# Design review: a nanobody against IraM

The target was IraM, an anti-adapter protein from Enterobacteriaceae. The site combined a largely hydrophobic strand surface, a helix bearing aromatic side chains, and nearby loops. The binder was a 126-residue nanobody, numbered sequentially rather than by an antibody scheme. All structures and effects on binding were computed, not measured.

Target sequence: MQWNIENSLVCPVTGTGFSVAASAKNLKLIIWYNGDYFLRVGSVINITKNEVLINGKPGDLQVIHAFPYTETLWSTFSRYIDCPGNLNPMLLICNRRSVCKFALCPYGTRQKRPQ

Starting nanobody: QVQLQESGGGLVQAGGSLRLSCAASGRTSNIFETGWYRQAPGKEREFVATIYKPGITDYADSVKGRFTISRDNAKNTVYLQMNSLKPEDTAVYYCAALYYEFDLEEDGILEPSEYWGQGTQVTVSS

Co-folded model of the target and the binder:
Amino acid sequence: MQWNIENSLVCPVTGTGFSVAASAKNLKLIIWYNGDYFLRVGSVINITKNEVLINGKPGDLQVIHAFPYTETLWSTFSRYIDCPGNLNPMLLICNRRSVCKFALCPYGTRQKRPQ
Amino acid sequence: QVQLQESGGGLVQAGGSLRLSCAASGRTSNIFETGWYRQAPGKEREFVATIYKPGITDYADSVKGRFTISRDNAKNTVYLQMNSLKPEDTAVYYCAALYYEFDLEEDGILEPSEYWGQGTQVTVSS
Repeated sequence: MQWNIENSLVCPVTGTGFSVAASAKNLKLIIWYNGDYFLRVGSVINITKNEVLINGKPGDLQVIHAFPYTETLWSTFSRYIDCPGNLNPMLLICNRRSVCKFALCPYGTRQKRPQ
Repeated sequence: QVQLQESGGGLVQAGGSLRLSCAASGRTSNIFETGWYRQAPGKEREFVATIYKPGITDYADSVKGRFTISRDNAKNTVYLQMNSLKPEDTAVYYCAALYYEFDLEEDGILEPSEYWGQGTQVTVSS
């Protein structure tokens, strides 16, 4: 089944992601996932019984949970999850690396230089 | 398939504190949300607080700053710490868990299942 990513959040404290996924059947979910992938807006996921394709390439997306999308639920999660890249994906330097469980920033943001 | 057991209710003076517990048993791995609701006599049941599986919390405006929801994953137990209690907090408090199954290959999410405890009475006297 094909899912189109409409919005995403990096959760730095857990090292996980949340994404809003929409299907052609007008089904809309929030997906909570681990893995080496962060699903950017505009990403396309194809899920079959044996594999997950992320933008046409095999990926190791581990879905922890999925649940119905509501605007209220997404707003609650967006307010609670405190990653600067969620508000500004073009951020060049991040001052939150010490609390972030991601080894590499999903937004590609550089760590603030230690001193 | 999920059973919920509330405890910790009772009688307390205004300004006092109580801690409610909700112990979950059975198939708990797919519980997405565990929350507290309350119902006073003659009123509709109202939302109090909830904790989502990732650890995200939310509160009704009437309890913000006074109540704290927390979870002990090792005991499969959710707690509601109620401080600065007022007579208007008097109600039967219910623990509820929202359970989802999902199939991202075919059908998405099946209809959610709700599990409720039997309730515990909280009475706040002036």

Each candidate was made from, and compared with, the baseline, meaning the best design up to that point. Swapped residues always belong to the nanobody.

## 1. Position 100

The first candidate had phenylalanine in place of Tyr100, a CDR3 residue resting against IraM's Phe67 and Pro68. The swap was predicted to improve binding and entered the baseline.

Phe100 kept both contacts and added the target's Leu29 and Ala66, perhaps because a ring without a hydroxyl settled differently on this nonpolar patch. Other contacts shifted too: the binder's Asp107 reached IraM's Met1 and Lys25, while its Gly55 lost a backbone hydrogen bond to IraM's Tyr80.

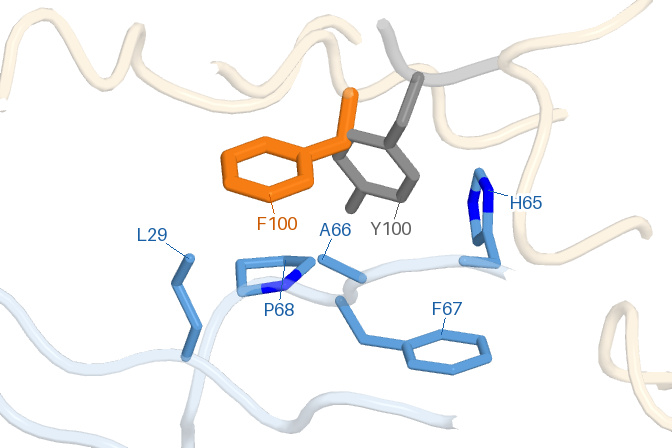
Phenylalanine (orange) in place of Tyr100 (gray), with IraM's Leu29, Ala66, Phe67 and Pro68 in blue. Throughout, dashed lines are the polar contacts of just the one model drawn; the text goes by what most predictions agree on, which may be fewer bonds.

## 2. Position 54

Asparagine went in place of Pro54, which sat in CDR2 among the target's Phe18, Trp32 and Phe67. The predicted effect was strongly negative.

The model could not place this candidate reliably. Putting a flexible, polar residue among aromatic rings may have been costly, at least in this sequence background.

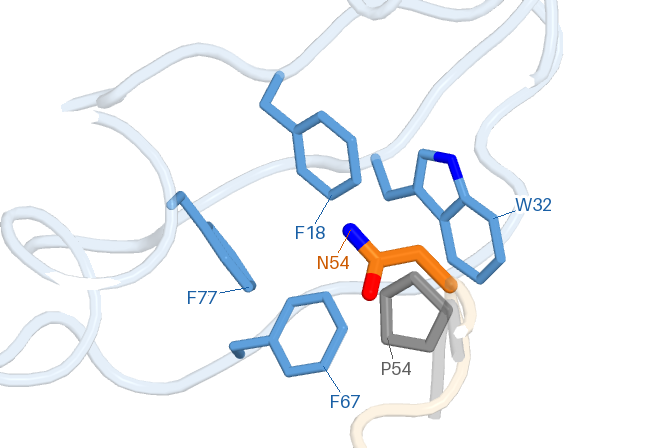
Asparagine in place of Pro54, with IraM's Phe18, Trp32, Phe67 and Phe77.

## 3. Positions 104 and 109

CDR3 received aspartate in place of Leu104 and valine in place of Ile109. Leu104 had touched IraM's Trp3, Ile47 and Val63, with a backbone hydrogen bond to Trp3; Ile109 had met its Trp3, Leu27 and Leu29. By the model, this candidate was far less likely to bind.

No dependable structure emerged. A charge in leucine's hydrophobic surroundings was a plausible cause, although the swaps were not separated.

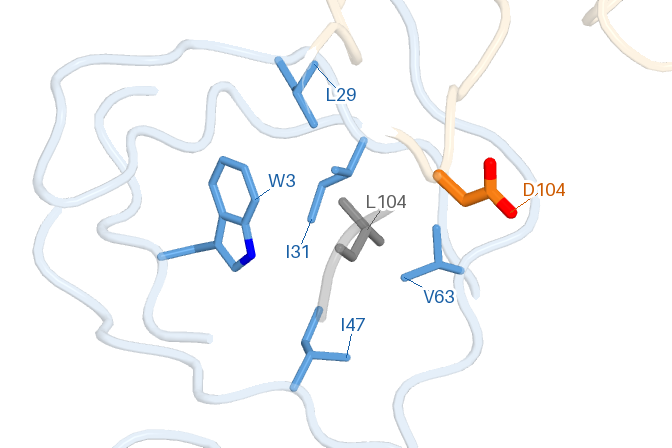
Aspartate in place of Leu104, overlaid on the baseline's pose, with IraM's Trp3, Ile47 and Val63.

## 4. Position 55

This candidate had isoleucine in place of Gly55, a CDR2 residue that only grazed the target's Tyr80. The calculation disfavored it.

Ile55 reached IraM's Val13, Thr14 and Tyr80 and made a backbone hydrogen bond to Tyr80, but the neighboring Pro54 lost the target's Phe67. A branched side chain may have distorted a turn suited to glycine, outweighing the added contacts.

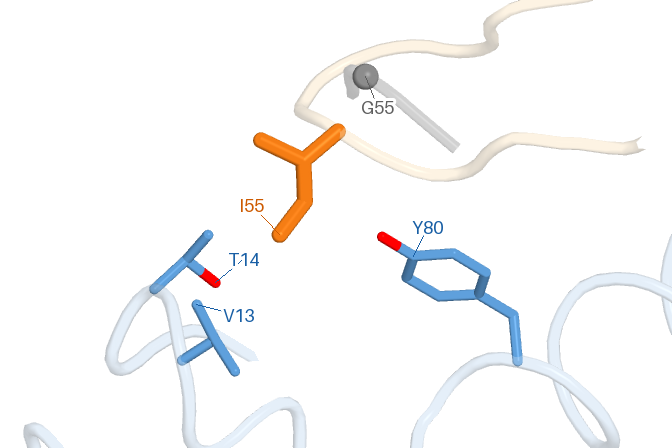
Isoleucine in place of Gly55, with IraM's Val13, Thr14 and Tyr80.

## 5. Positions 53, 104 and 106

Histidine went in place of Lys53 in CDR2, and isoleucine in place of both Leu104 and Glu106. On the target, Lys53 had contacted His65 and Phe67, Leu104 had occupied the Trp3 patch, and Glu106 had brushed Met1. Together, the swaps were predicted to impair binding severely.

The modelled complex was too uncertain to explain why. Isoleucine branches closer to the backbone than leucine and might have fitted position 104 poorly, but either other swap could have contributed.

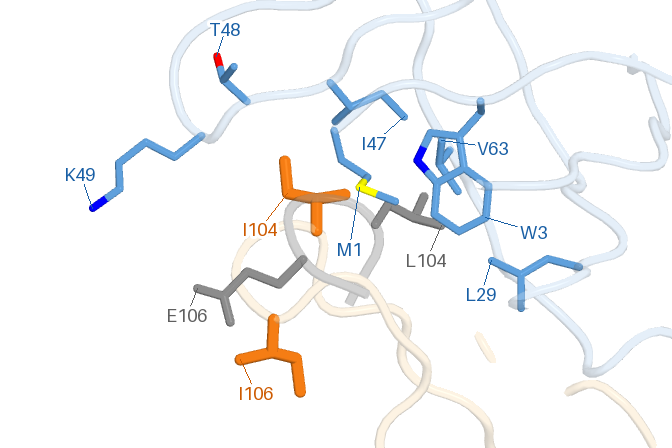
Isoleucine in place of Leu104 and Glu106, with IraM's Met1, Trp3, Ile47 and Val63.

## 6. Positions 29 and 104

The swaps were threonine in place of Ser29, a CDR1 residue skimming IraM's His65, and asparagine in place of Leu104, which lay against its Trp3, Ile47 and Val63. The calculation strongly disfavored the pair.

Thr29 behaved much like serine. Asn104 lost the backbone hydrogen bond and only grazed the target's Met1, Trp3 and Ile47, while the adjacent Glu105 left IraM's Thr48. As with the other replacements of Leu104, losing a well-fitted hydrophobic anchor was the likeliest explanation.

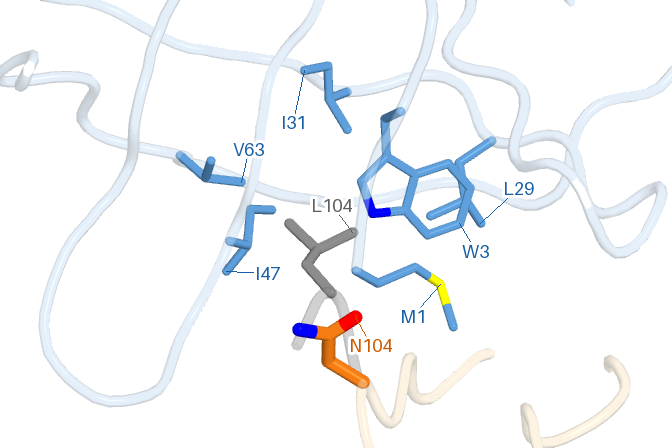
Asparagine in place of Leu104, with IraM's Met1, Trp3, Ile47 and Val63.

## 7. Positions 33 and 102

This candidate carried methionine in place of Glu33 in CDR1 and valine in place of Phe102 in CDR3. Glu33 had no consistent partner, whereas Phe102 lay against IraM's His65 and Ala66. The predicted effect was large and negative.

Met33 found no partner either, and Val102 met only the target's Leu29. The binder's Asp107 and Pro112 lost their packing against IraM's Lys25 and Pro68, respectively. CDR3 may have shifted, though neither swap could be singled out.

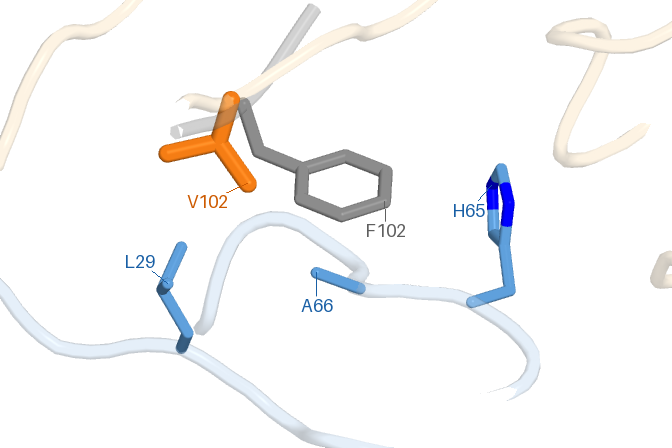
Valine in place of Phe102, with IraM's Leu29, His65 and Ala66.

## 8. Positions 52, 56 and 107

Arginine went in place of Tyr52, valine in place of Ile56, and phenylalanine in place of Asp107. The two CDR2 residues had covered IraM's Leu73, Thr76, Phe77, Tyr80 and Ile81, while Asp107 in CDR3 formed a salt bridge with its Lys25. The model rated this candidate much less likely to bind.

Its position on IraM was unresolved. Added charge and reduced bulk against the hydrophobic helix face could have been responsible, as could the CDR3 swap.

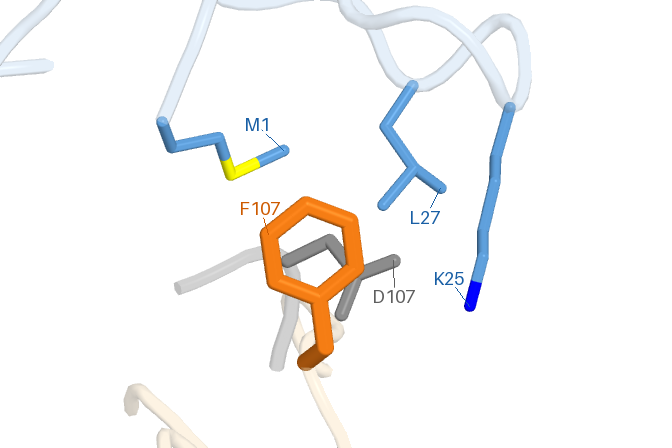
Phenylalanine in place of Asp107, overlaid on the baseline's pose, with IraM's Met1, Lys25 and Leu27.

## 9. Positions 30, 108 and 112

This candidate had tyrosine in place of both Asn30 and Pro112, and arginine in place of Gly108. Asn30 in CDR1 had brushed the target's His65; in CDR3, Gly108 had no regular contact and Pro112 touched IraM's Pro68. The calculation favored the combination, and all three swaps were carried forward.

The new residues had the same contacts as the old, so they may have acted through loop shape. The binder's Glu106 gained a backbone hydrogen bond to IraM's Lys25. Its Asp107 lost the salt bridge but gained contact with the target's Trp3 and a hydrogen bond to Ser23.

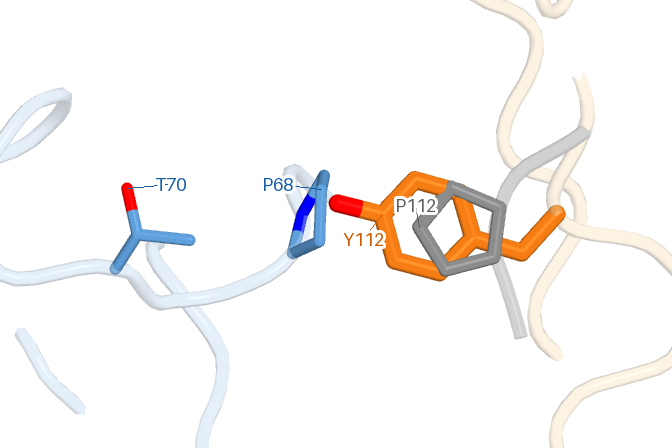
Tyrosine in place of Pro112, with IraM's Pro68 and Thr70.

## 10. Position 106

Lysine went in place of Glu106, which had made a backbone hydrogen bond to IraM's Lys25. The predicted effect was about neutral, and the baseline stood.

Lys106 only skimmed the target's Met1 and Lys25. Tolerance of a charge reversal suggested that this side chain was peripheral.

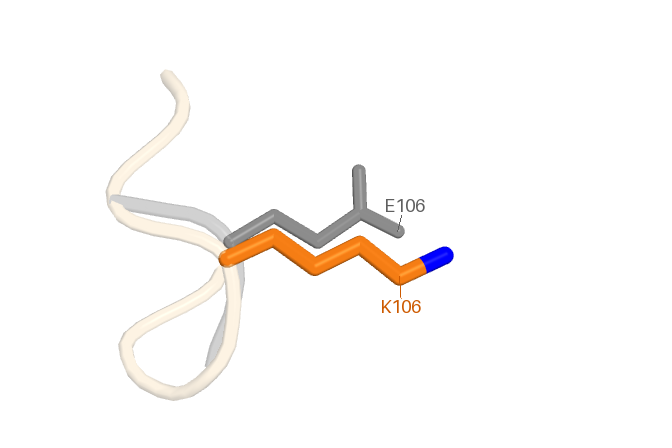
Lysine in place of Glu106, with no target residue near enough to draw.

## 11. Positions 102 and 107

The swaps were valine in place of Phe102 and proline in place of Asp107. Phe102 now touched IraM's Trp3, Leu27 and Leu29; Asp107 contacted its Met1, Trp3 and Lys25, with hydrogen bonds to Ser23 and Lys25. The pair was predicted to improve binding and joined the baseline.

Val102 kept only the target's Leu29, and Pro107 rested against its Met1, Trp3 and Ser23. The binder's Ile109 gained IraM's Leu27, while Glu106 lost its hydrogen bond. Proline may have stiffened CDR3 in a useful shape. Valine had also appeared in the strongly disfavored seventh candidate, so it could not be credited alone.

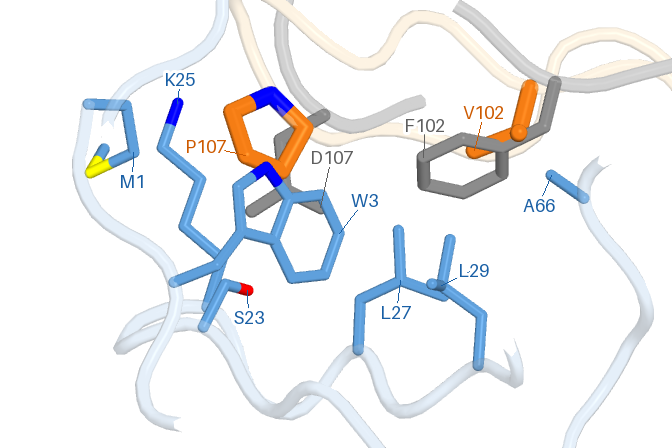
Proline in place of Asp107 and valine in place of Phe102, with IraM's Met1, Trp3, Ser23 and Leu29.

## 12. Positions 58, 105 and 112

Phenylalanine went in place of Asp58 in CDR2, with glycine in place of Glu105 and tryptophan in place of Tyr112 in CDR3. On IraM, Asp58 had grazed Tyr80, Tyr112 had touched Pro68, and Glu105 had lain along Thr48 and Lys49, hydrogen bonding to the latter's backbone. The predicted effect was sharply negative.

Gly105 lost those loop contacts, Phe58 merely brushed the target's Arg79, and Trp112 retained its partner. The binder's Thr57 also lost a backbone hydrogen bond to IraM's Tyr80. Removing glutamate's grip seemed a likely cost, though it was not isolated.

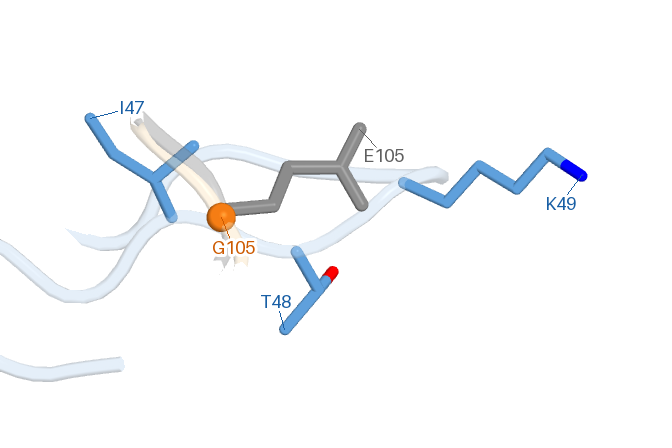
Glycine in place of Glu105, with IraM's Ile47, Thr48 and Lys49.

## 13. Positions 100 and 108

This candidate had tyrosine in place of Phe100, which covered IraM's Leu29, Ala66, Phe67 and Pro68, and glutamate in place of Arg108, which skimmed its Leu27. By the model, it was about as likely to bind as the baseline, which was retained.

Both positions kept their contacts. The hydroxyl seemed to matter less in this version of CDR3, unless the two swaps offset each other.

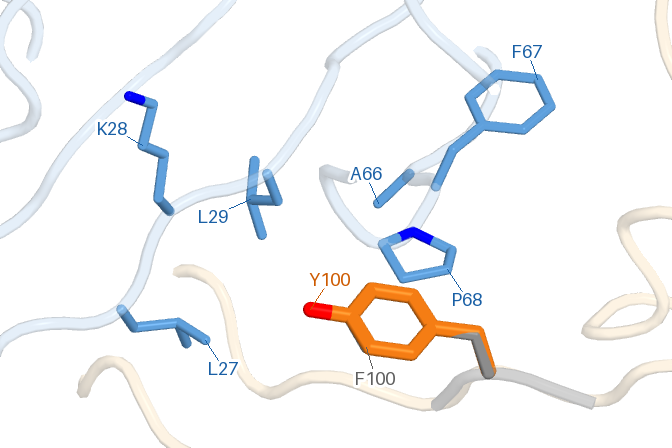
Tyrosine in place of Phe100, with IraM's Leu29, Ala66, Phe67 and Pro68.

## 14. Positions 52, 54 and 112

The swaps were phenylalanine in place of Tyr52, asparagine in place of Pro54, and tryptophan in place of Tyr112. On the target, Tyr52 had touched Leu73, Thr76 and Phe77; Pro54 had met Phe18, Trp32, Phe67 and Phe77; and Tyr112 had contacted Pro68. Predicted binding was essentially unchanged, and the baseline stayed.

All those contacts survived. Trp112 added IraM's Thr70 and the binder's Ile56 reached IraM's Ile81, although Thr57 lost its hydrogen bond. The contacts did not explain why asparagine was tolerated here but not in the second candidate; accompanying or earlier swaps may have compensated.

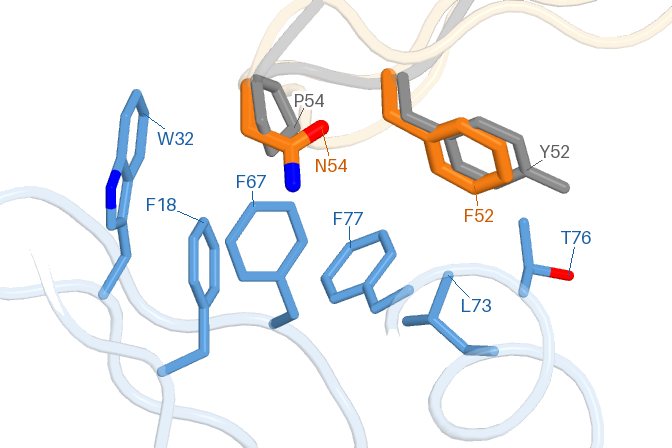
Asparagine in place of Pro54 and phenylalanine in place of Tyr52, with IraM's Phe18, Trp32, Leu73 and Phe77.

## 15. Positions 31, 56 and 109

Leucine went in place of Ile31 in CDR1, glycine in place of Ile56, and tyrosine in place of Ile109. On IraM, Ile31 had grazed His65, Ile56 had pressed against Phe77 and Tyr80, and Ile109 had touched Leu27. The combination was predicted to impair binding.

Leu31 changed little, and Gly56 scarcely reached the target's Tyr80. Tyr109 kept its contact and hydrogen bonded to the backbone of IraM's Lys28, while the binder's Asp58 gained a salt bridge to IraM's Arg79. Lost helix packing probably outweighed these polar gains.

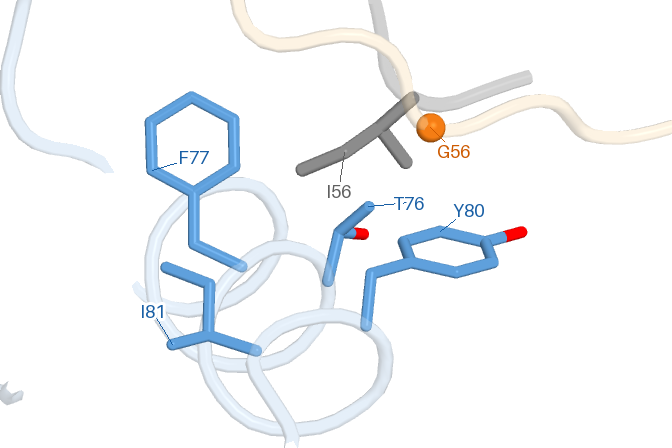
Glycine in place of Ile56, with IraM's Phe77, Tyr80 and Ile81.

## What IraM wants from a binder

The eleventh candidate was the best overall and, by the model, far more likely to bind than the start. It carried Tyr30, Phe100, Val102, Pro107, Arg108 and Tyr112.

Final nanobody: QVQLQESGGGLVQAGGSLRLSCAASGRTSYIFETGWYRQAPGKEREFVATIYKPGITDYADSVKGRFTISRDNAKNTVYLQMNSLKPEDTAVYYCAALYFEVDLEEPRILEYSEYWGQGTQVTVSS

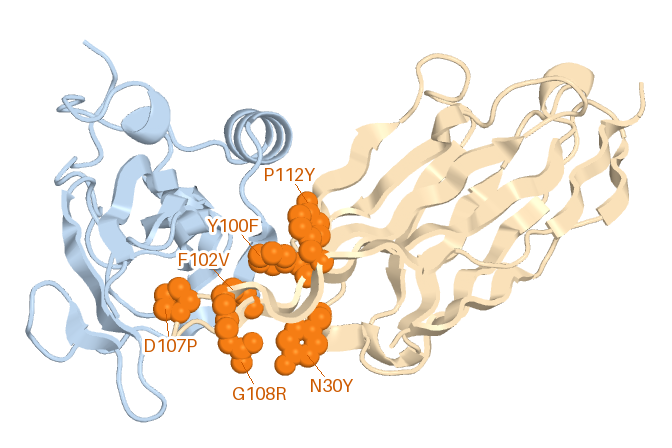
The final complex, with IraM pale blue, the nanobody pale orange, and side chains that differ from the start as orange spheres.

The predictions favored broad hydrophobic coverage. In CDR2, that meant an aromatic ring at 52 and isoleucine at 56 against IraM's helix, with glycine at 55. Proline at 54 suited the target's aromatic cluster, though it was not always required. The binder's Phe32 and aromatic residues at 100 and 112 covered the patch around IraM's Phe67 and Pro68.

Elsewhere in CDR3, the calculations favored leucine at 104 beside IraM's Trp3 and Ile47, glutamate at 105 against its Thr48 and Lys49, and Pro107 paired with Val102. Positions 106 and 108 appeared to accept either charge.

The predictions argued against replacing Leu104, enlarging Gly55, trimming Ile56 or Glu105, and placing a charge at 52, although only the Gly55 swap among these was tested alone. Extra hydrogen bonds and salt bridges did not appear to repay lost hydrophobic packing, and swaps at 54 and 102 fared differently depending on the sequence around them.